# Recognition of RlpA by a helical minibinder

The binder covers a patch of the bacterial endolytic peptidoglycan transglycosylase RlpA where helix, strand and loop segments present aromatic rings among charged side chains.

Target sequence: MHGRPGRRSGPKDRDNRAGSASYYANRFQGRKTASGRPYHKDAMTAAHRTLPLGTWVRVTSVRNNRSVVVQINDRGPYYGGRIIDLSRAAATELDMLHSGTARVRLEVLPEPQETGPAPDRSDLIVAFN

Starting binder, 74 residues: SEEDERRVQFLLGRVQMRMYAVDDYDDLSERQLEIMIADLEEVIRLTEDPTVRDWAARHREDLVEALERKRRAR

Predicted complex (target, then binder):
């Protein structure tokens, strides 16, 4: 019952579903994040206004359909239609460093689980092309 | 209040626009730094969200350091 994920797909997901992503400037390297730990440009992390710290999110670029998985460890952004600020490494994976921003969709992923009887079998059975 | 929340969101947006415009705070003018610092001080006073207050305080400290560097260099 902790982390019941099904009910979290409501109105909050609409606010977090699509919007603009940007990424941290180099000056933030080593600066403390909301998690209390420093920002590292090479880590797969991101800032989000409201998702709990530690949440895993798949970020998909609308333009090129590339995806990356990041962990939320900071707060913000608070500017315009920006919904997420990515680490430099995550932005590199989306091929967005030259543009500075990208339109993205966010998918909150389930918490990592210890060994269970079966993972989502549809993901395991369906070969990804 | 709703008025305070709208003011906070406006000030945060204005500060972040300038933050995104440069790679280094030393590229901002002394006046731009002063405006951003004042904006963050107002956010700190108005916001009821401790996460926003902490964010504003951390970035204010960085901007103050940059302003001090600029004033010493002239």
């Amino acid at each position: 019952m902790h982390g019941r994920p099904g009910r979290r797909s409501g109105p909050k997901d609409r606010d977090n579903r699509a919007g603009s992503a940007s990424y941290y400037a180099n000056r933030f390297q080593g600066r403390k994040t909301a998690s209390g730990r420093p920002y590292h440009k090479d880590a797969m992390t991101a800032a989000h206004r409201t998702l709990p710290l530690g949440t895993w999110v798949r970020v998909t670029s609308v333009r090129n359909n590339r995806s990356v998985v990041v962990q939320i460890n900071d707060r913000g952004p608070y500017y315009g239609g920006r919904i997420i600020d990515l680490s430099r490494a995550a932005a590199t994976e989306l091929d967005m460093l030259h543009s500075g921003t990208a339109r993205v969709r966010l998918e909150v992923l389930p918490e990592p689980q210890e060994t269970g009887p079966a993972p989502d079998r549809s993901d395991l059975i369906v070969a990804f092309n | 209040s709703e008025e305070d929340e709208r003011r906070v969101q406006f000030l945060l947006g204005r500060v972040q626009m300038r933050m995104y415009a440069v790679d280094d705070y030393d590229d901002l003018s002394e006046r731009q730094l002063e405006i951003m610092i004042a904006d963050l001080e107002e956010v700190i006073r108005l916001t009821e969200d401790p996460t926003v207050r902490d964010w504003a305080a951390r970035h204010r400290e960085d901007l103050v350091e940059a302003l001090e560097r600029k004033r010493r260099a002239r």

All structures and effects described here are computed, not measured. Each design modifies the best so far, called the reference, and is compared with it. Residues belong to the binder unless marked as the target's.

## Design 1

The change is aspartate 23 to glutamate, in a loop whose backbone hydrogen-bonds to target Arg27. The predicted effect on binding is positive, and this design becomes the reference. Glu23 keeps that bond and adds one to target Asn26, probably through its longer reach, although Gln9 and Gln16 lose contacts.

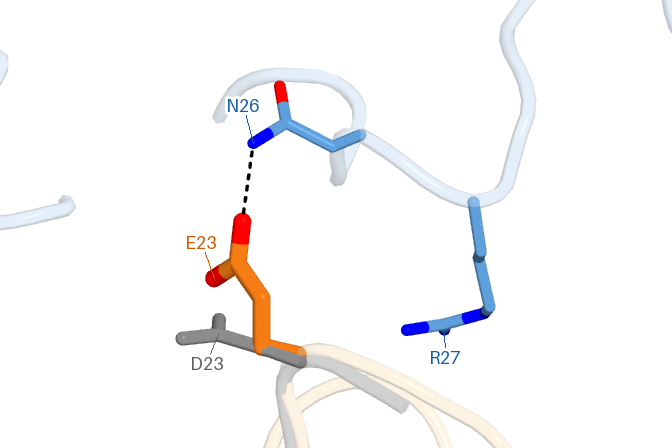
Aspartate 23 (gray) to glutamate (orange), with target Asn26 and Arg27 (blue). Each close-up shows one of several predicted models, with close polar atoms joined by dashes; only those that persist from model to model count as bonds in the text.

## Design 2

Helix 1 takes glutamine 9 to glutamate, glutamine 16 to glycine and methionine 17 to proline. Gln9 has no lasting partner, Gln16 contacts target Tyr78 and Tyr79, and Met17 touches the latter. Introduce these changes and predicted binding declines steeply. No reliable complex emerges, perhaps because adjacent glycine and proline disrupt the helix.

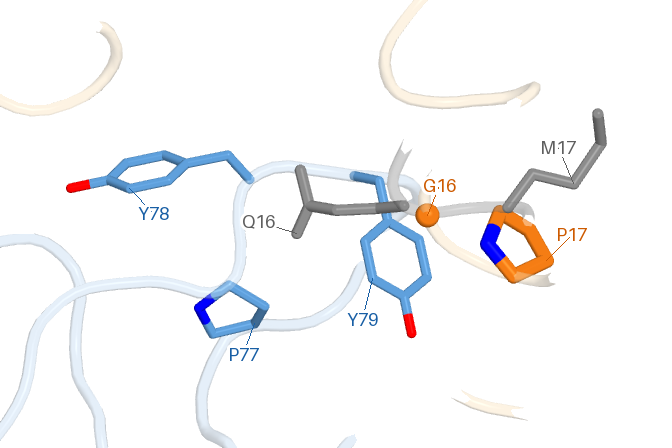
Glutamine 16 to glycine and methionine 17 to proline, near target Tyr78 and Tyr79.

## Design 3

This design combines methionine 17 to glutamate, tyrosine 25 to glutamate and tryptophan 55 to tyrosine. Met17 touches target Tyr79, loop residue Tyr25 target Arg27, and Trp55, in helix 3, target Arg75 and Tyr78. Modelled binding comes out much weaker than for the reference. Glu25 forms a salt bridge with target Arg31, apparently too little to offset lost contacts with target Asn26, Arg27, Arg75 and Arg82.

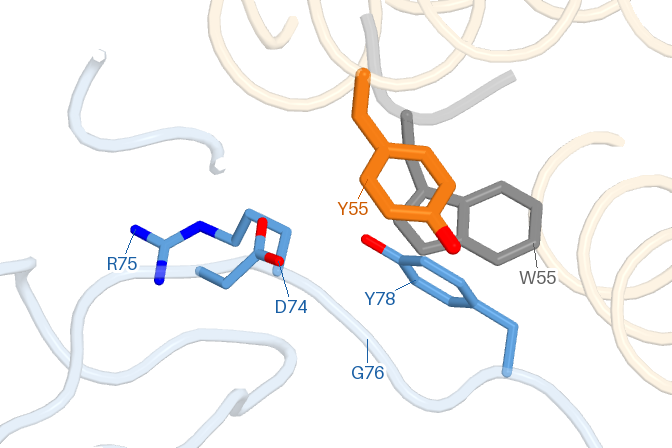
Tryptophan 55 to tyrosine, near target Arg75 and Tyr78.

## Design 4

Tryptophan 55 to tyrosine now comes alone, replacing a residue that hydrogen-bonds to the backbone of target Arg75. With it in place, the binder is predicted to underperform the reference badly. Its placement becomes uncertain, suggesting that this version of the interface depends on the larger ring or its hydrogen bond.

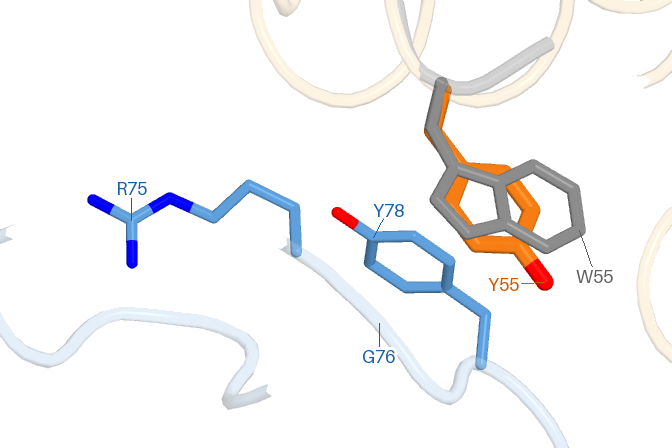
Tryptophan 55 to tyrosine, overlaid on the earlier pose beside target Arg75 and Tyr78.

## Design 5

Under evaluation are glutamine 16 to glycine, tryptophan 55 to tyrosine and aspartate 62 to methionine. Gln16 and Trp55 both touch target Tyr78, while Asp62, in helix 3, pairs with target Arg31. The result is a far tighter predicted binder and the new reference.

Gly16 only grazes target Tyr79, Tyr55 lies against target Arg75, Gly76 and Tyr78, and Met62 spans target Arg27, Phe28 and Arg31. Since Tyr55 alone is harmful, the rescue presumably comes from one or both companions. Methionine's broad nonpolar contact is a plausible contributor.

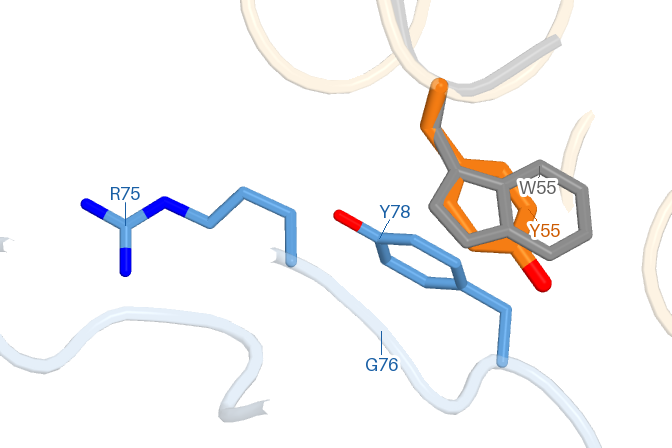
Tryptophan 55 to tyrosine, with target Arg75, Gly76 and Tyr78.

## Design 6

The changes are methionine 19 to aspartate, threonine 51 to alanine and histidine 59 to arginine. In helix 1, Met19 makes a backbone hydrogen bond to target Arg27; in helix 3, Thr51 touches target Arg75 and His59 target Phe28. The computed effect on binding is positive, and all three carry forward. Those contacts persist, and Asp19 adds a salt bridge to target Arg27, a possible source of the gain that is not tested alone.

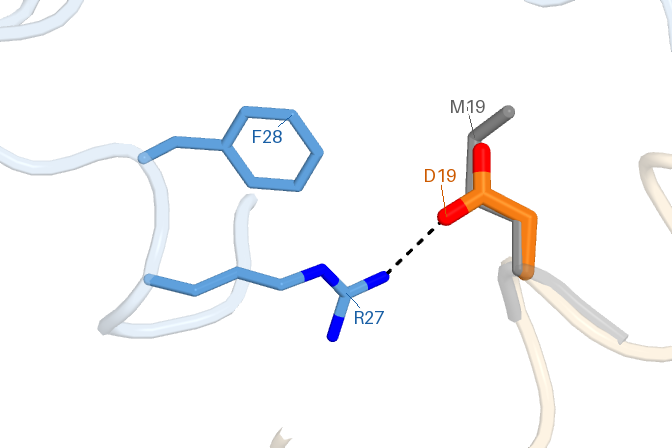
Methionine 19 to aspartate, with target Arg27 and Phe28.

## Design 7

Helix 3 takes arginine 58 to asparagine, methionine 62 to glutamine and glutamate 65 to arginine. Arg58 pairs with target Asp74, Met62 covers target Phe28, and Glu65 pairs with target Arg31. Introduce these and you get a large decline in predicted binding. No dependable pose remains, plausibly because both salt bridges are removed and Arg65 would face a like charge.

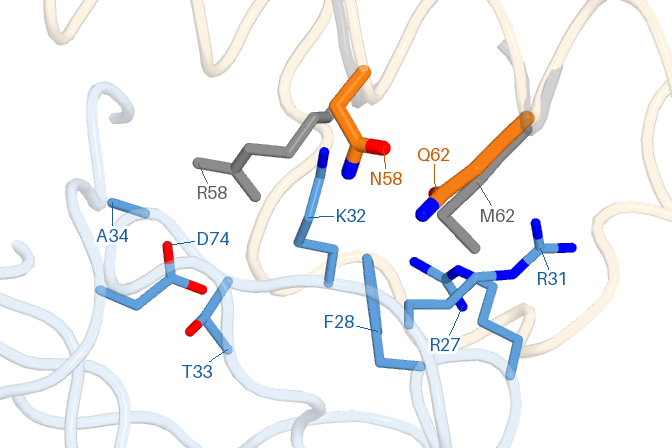
Arginine 58 to asparagine and methionine 62 to glutamine, overlaid on the earlier pose near target Phe28, Arg31 and Asp74.

## Design 8

Aspartate 19 to asparagine joins aspartate 54 to leucine and arginine 59 to glutamate. Asp19 pairs with target Arg27, Asp54 brushes target Ala34, and Arg59 rests on target Phe28. Predicted binding comes out far weaker than for the reference. The binder shifts: Leu54 meets target Thr33 and Ala34, and Glu59 takes over the salt bridge to target Arg27. Lost hydrogen bonds at positions 19, 20 and 23 probably outweigh these gains.

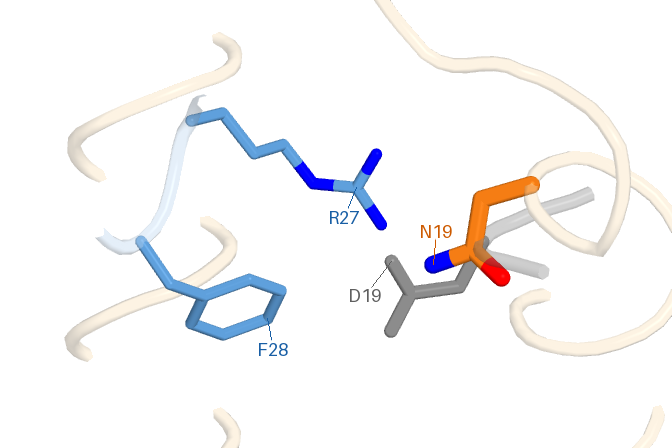
Aspartate 19 to asparagine, with target Arg27 and Phe28.

## Design 9

Glycine 16 to aspartate accompanies tyrosine 20 to phenylalanine and tyrosine 25 to tryptophan. Gly16 skims target Tyr79, Tyr20 hydrogen-bonds to target Asp85, and Tyr25 leans on target Arg27. With these in place, the modelled binder falls far short of the reference. In a shifted pose, Asp16 pairs with target Arg82 and Trp25 reaches target Phe28. Phe20, lacking the hydroxyl, loses target Asp85 as well as Tyr79, which may explain the cost.

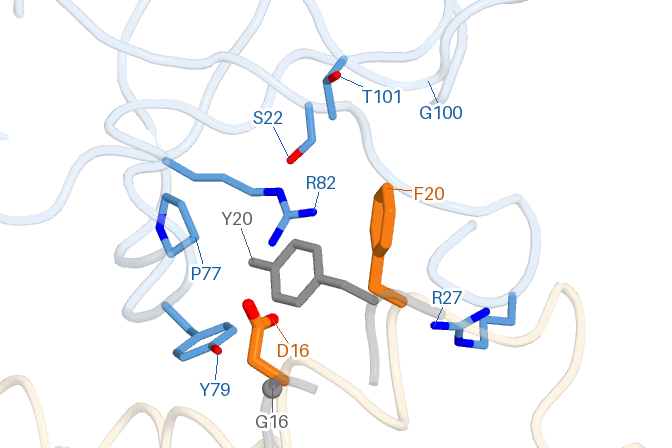
Tyrosine 20 to phenylalanine and glycine 16 to aspartate, near target Tyr79 and Arg82.

## Design 10

The test here is methionine 17 to glutamate, arginine 59 to histidine and methionine 62 to proline. Met17 touches target Tyr79, and the other two target Phe28. The result is a much looser predicted binder. Glu17 and His59 keep their partners, but Pro62 retains only target Arg31. Reduced packing, helix strain and charge at position 17 could all contribute.

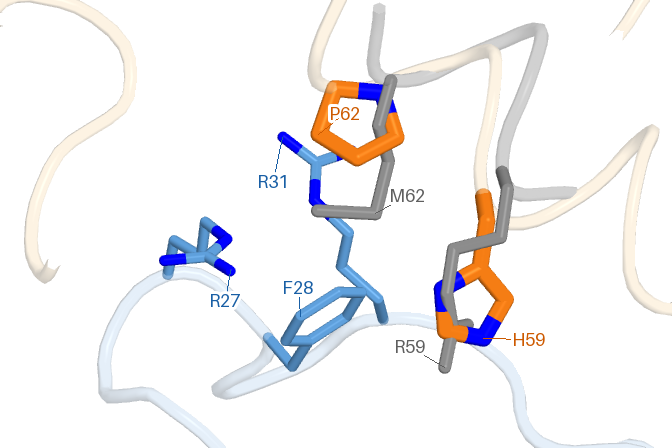
Methionine 62 to proline and arginine 59 to histidine, near target Arg27, Phe28 and Arg31.

## Design 11

The sole change, methionine 17 to alanine, shortens a side chain lying against target Tyr79. Its predicted effect on binding is strongly negative. The complex is no longer placed with confidence, suggesting that methionine's long nonpolar contact with the ring anchors helix 1.

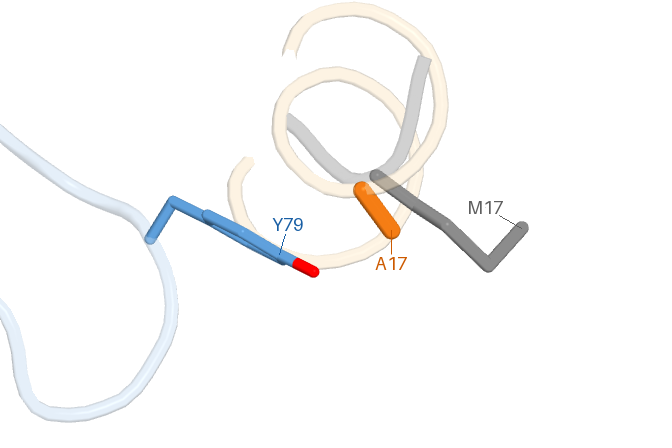
Methionine 17 to alanine, overlaid on the earlier pose beside target Tyr79.

## Design 12

Methionine 17 to lysine, against target Tyr79, comes with two loop changes, aspartate 24 to asparagine and aspartate 27 to glutamate. The binder's Asp24 grazes target Arg27, while its own Asp27 has no regular partner. Introduce all three and computed binding drops sharply. Lys17 still meets the ring, but the binder moves and Arg58 loses target Lys32 and Thr33. Length at position 17 seems insufficient when the side chain is charged.

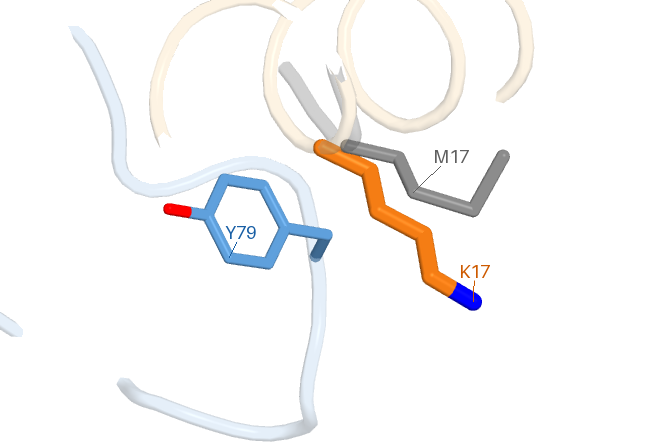
Methionine 17 to lysine beside target Tyr79, with the old binder overlaid on the new pose.

## Design 13

The changes are tyrosine 20 to asparagine, glutamate 23 to leucine and aspartate 54 to serine. Tyr20 contacts target Tyr79, Arg82 and Asp85, Glu23 hydrogen-bonds to target Asn26 and Arg27, and Asp54 brushes target Ala34. Expected binding comes out far weaker than for the reference. Ser54 settles against target Ala34, but Asn20 keeps only target Tyr79, and positions 19, 22 and 23 lose their backbone bonds to target Arg27, probably loosening the loop's hold.

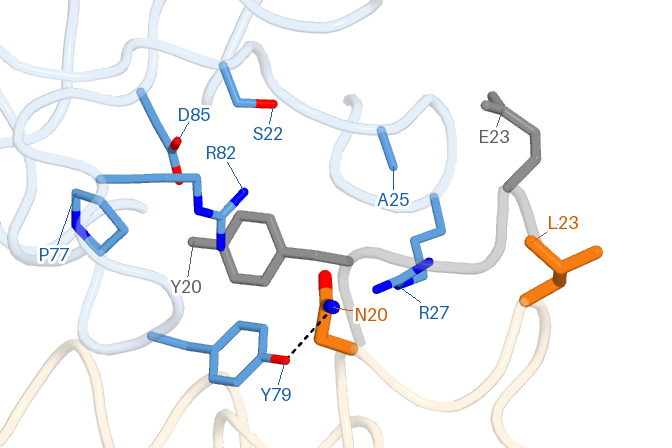
Tyrosine 20 to asparagine and glutamate 23 to leucine, near target Arg27, Tyr79 and Asp85.

## Design 14

Glycine 16 to serine joins tyrosine 55 to leucine and glutamate 65 to glutamine. Gly16 skims target Tyr79, Tyr55 covers target Arg75, Gly76 and Tyr78, and Glu65 pairs with target Arg31. With these in place, the binder is predicted to trail the reference by far. No trustworthy pose shows why, though losing a flat ring and a negative charge may matter.

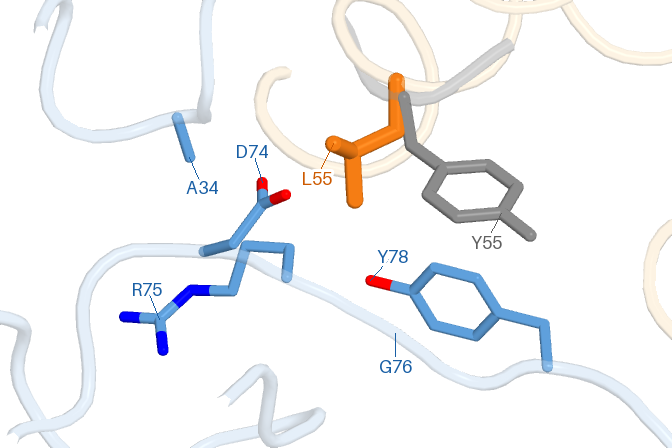
Tyrosine 55 to leucine, overlaid on the earlier pose near target Arg75, Gly76 and Tyr78.

## Design 15

This design evaluates methionine 17 to threonine, glutamate 23 to serine and methionine 62 to leucine, at positions touching target Tyr79, Asn26 and Phe28 respectively. It is a far looser predicted binder than the reference. Its contacts cannot be assigned reliably, but the shorter side chains may fail to reach their partners.

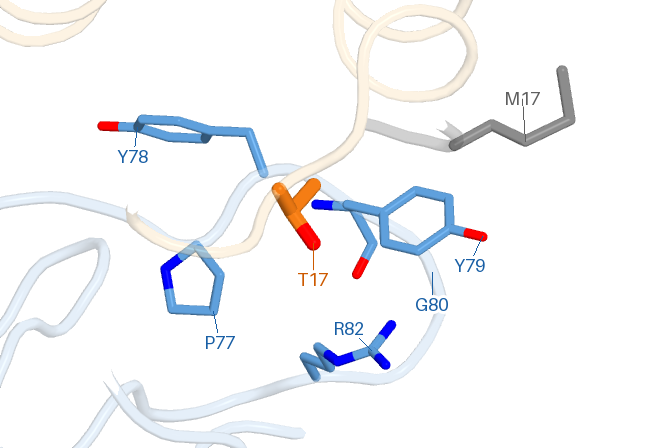
Methionine 17 to threonine, overlaid on the earlier pose near target Tyr78 and Tyr79.

## Design 16

Leucine 12 to isoleucine accompanies arginine 59 to glutamate and glutamate 65 to alanine. The old residues contact target Tyr78, Phe28 and Arg31 respectively. The computed effect on binding is strongly negative. With no convincing complex, the cause is uncertain, though Ala65 cannot form a salt bridge and isoleucine's branching may disturb packing.

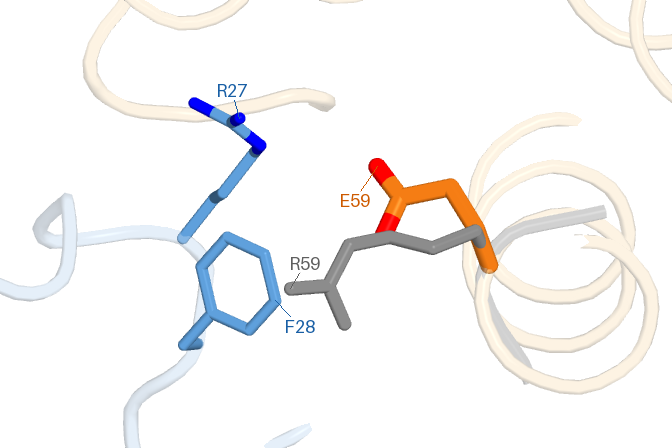
Arginine 59 to glutamate, with target Arg27 and Phe28.

## What this surface asks of a binder

Design 6 is best overall, with a confidently modelled interface and far better predicted binding than the start. It carries Gly16, Asp19, Glu23, Ala51, Tyr55, Arg59 and Met62.

Final sequence: SEEDERRVQFLLGRVGMRDYAVEDYDDLSERQLEIMIADLEEVIRLTEDPAVRDYAARRREMLVEALERKRRAR

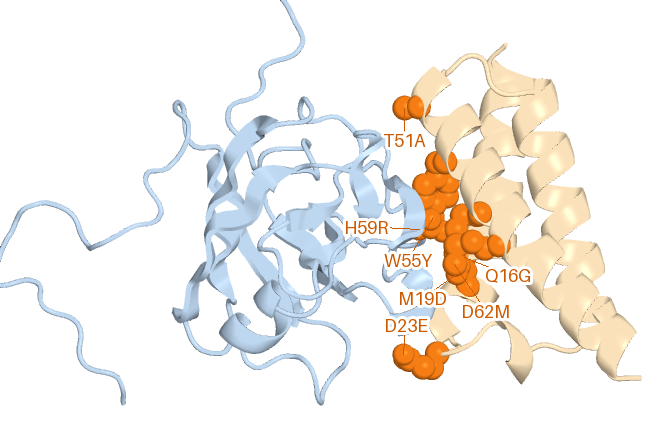
The final complex, with the target pale blue, the binder pale orange and changed side chains as orange spheres.

Along helix 1, the predictions favor nonpolar Leu12 and Met17 against target Tyr78 and Tyr79, and Tyr20 hydrogen-bonded to target Asp85. Around target Asn26 and Arg27, they favor acidic Asp19 and Glu23 with the loop's backbone bonds intact. Along helix 3, they favor an aromatic ring at 55, arginines at 58 and 59 facing target Asp74 and Phe28, flexible nonpolar Met62, and Glu65 opposite target Arg31.

They disfavor short or charged residues at 17, prolines in the contacting helices, glutamate at 59, and removal of the Tyr20 hydroxyl or the final interface's salt bridges. Only positions 17, 23 and 55 are changed singly, so the other preferences are inferred from combinations.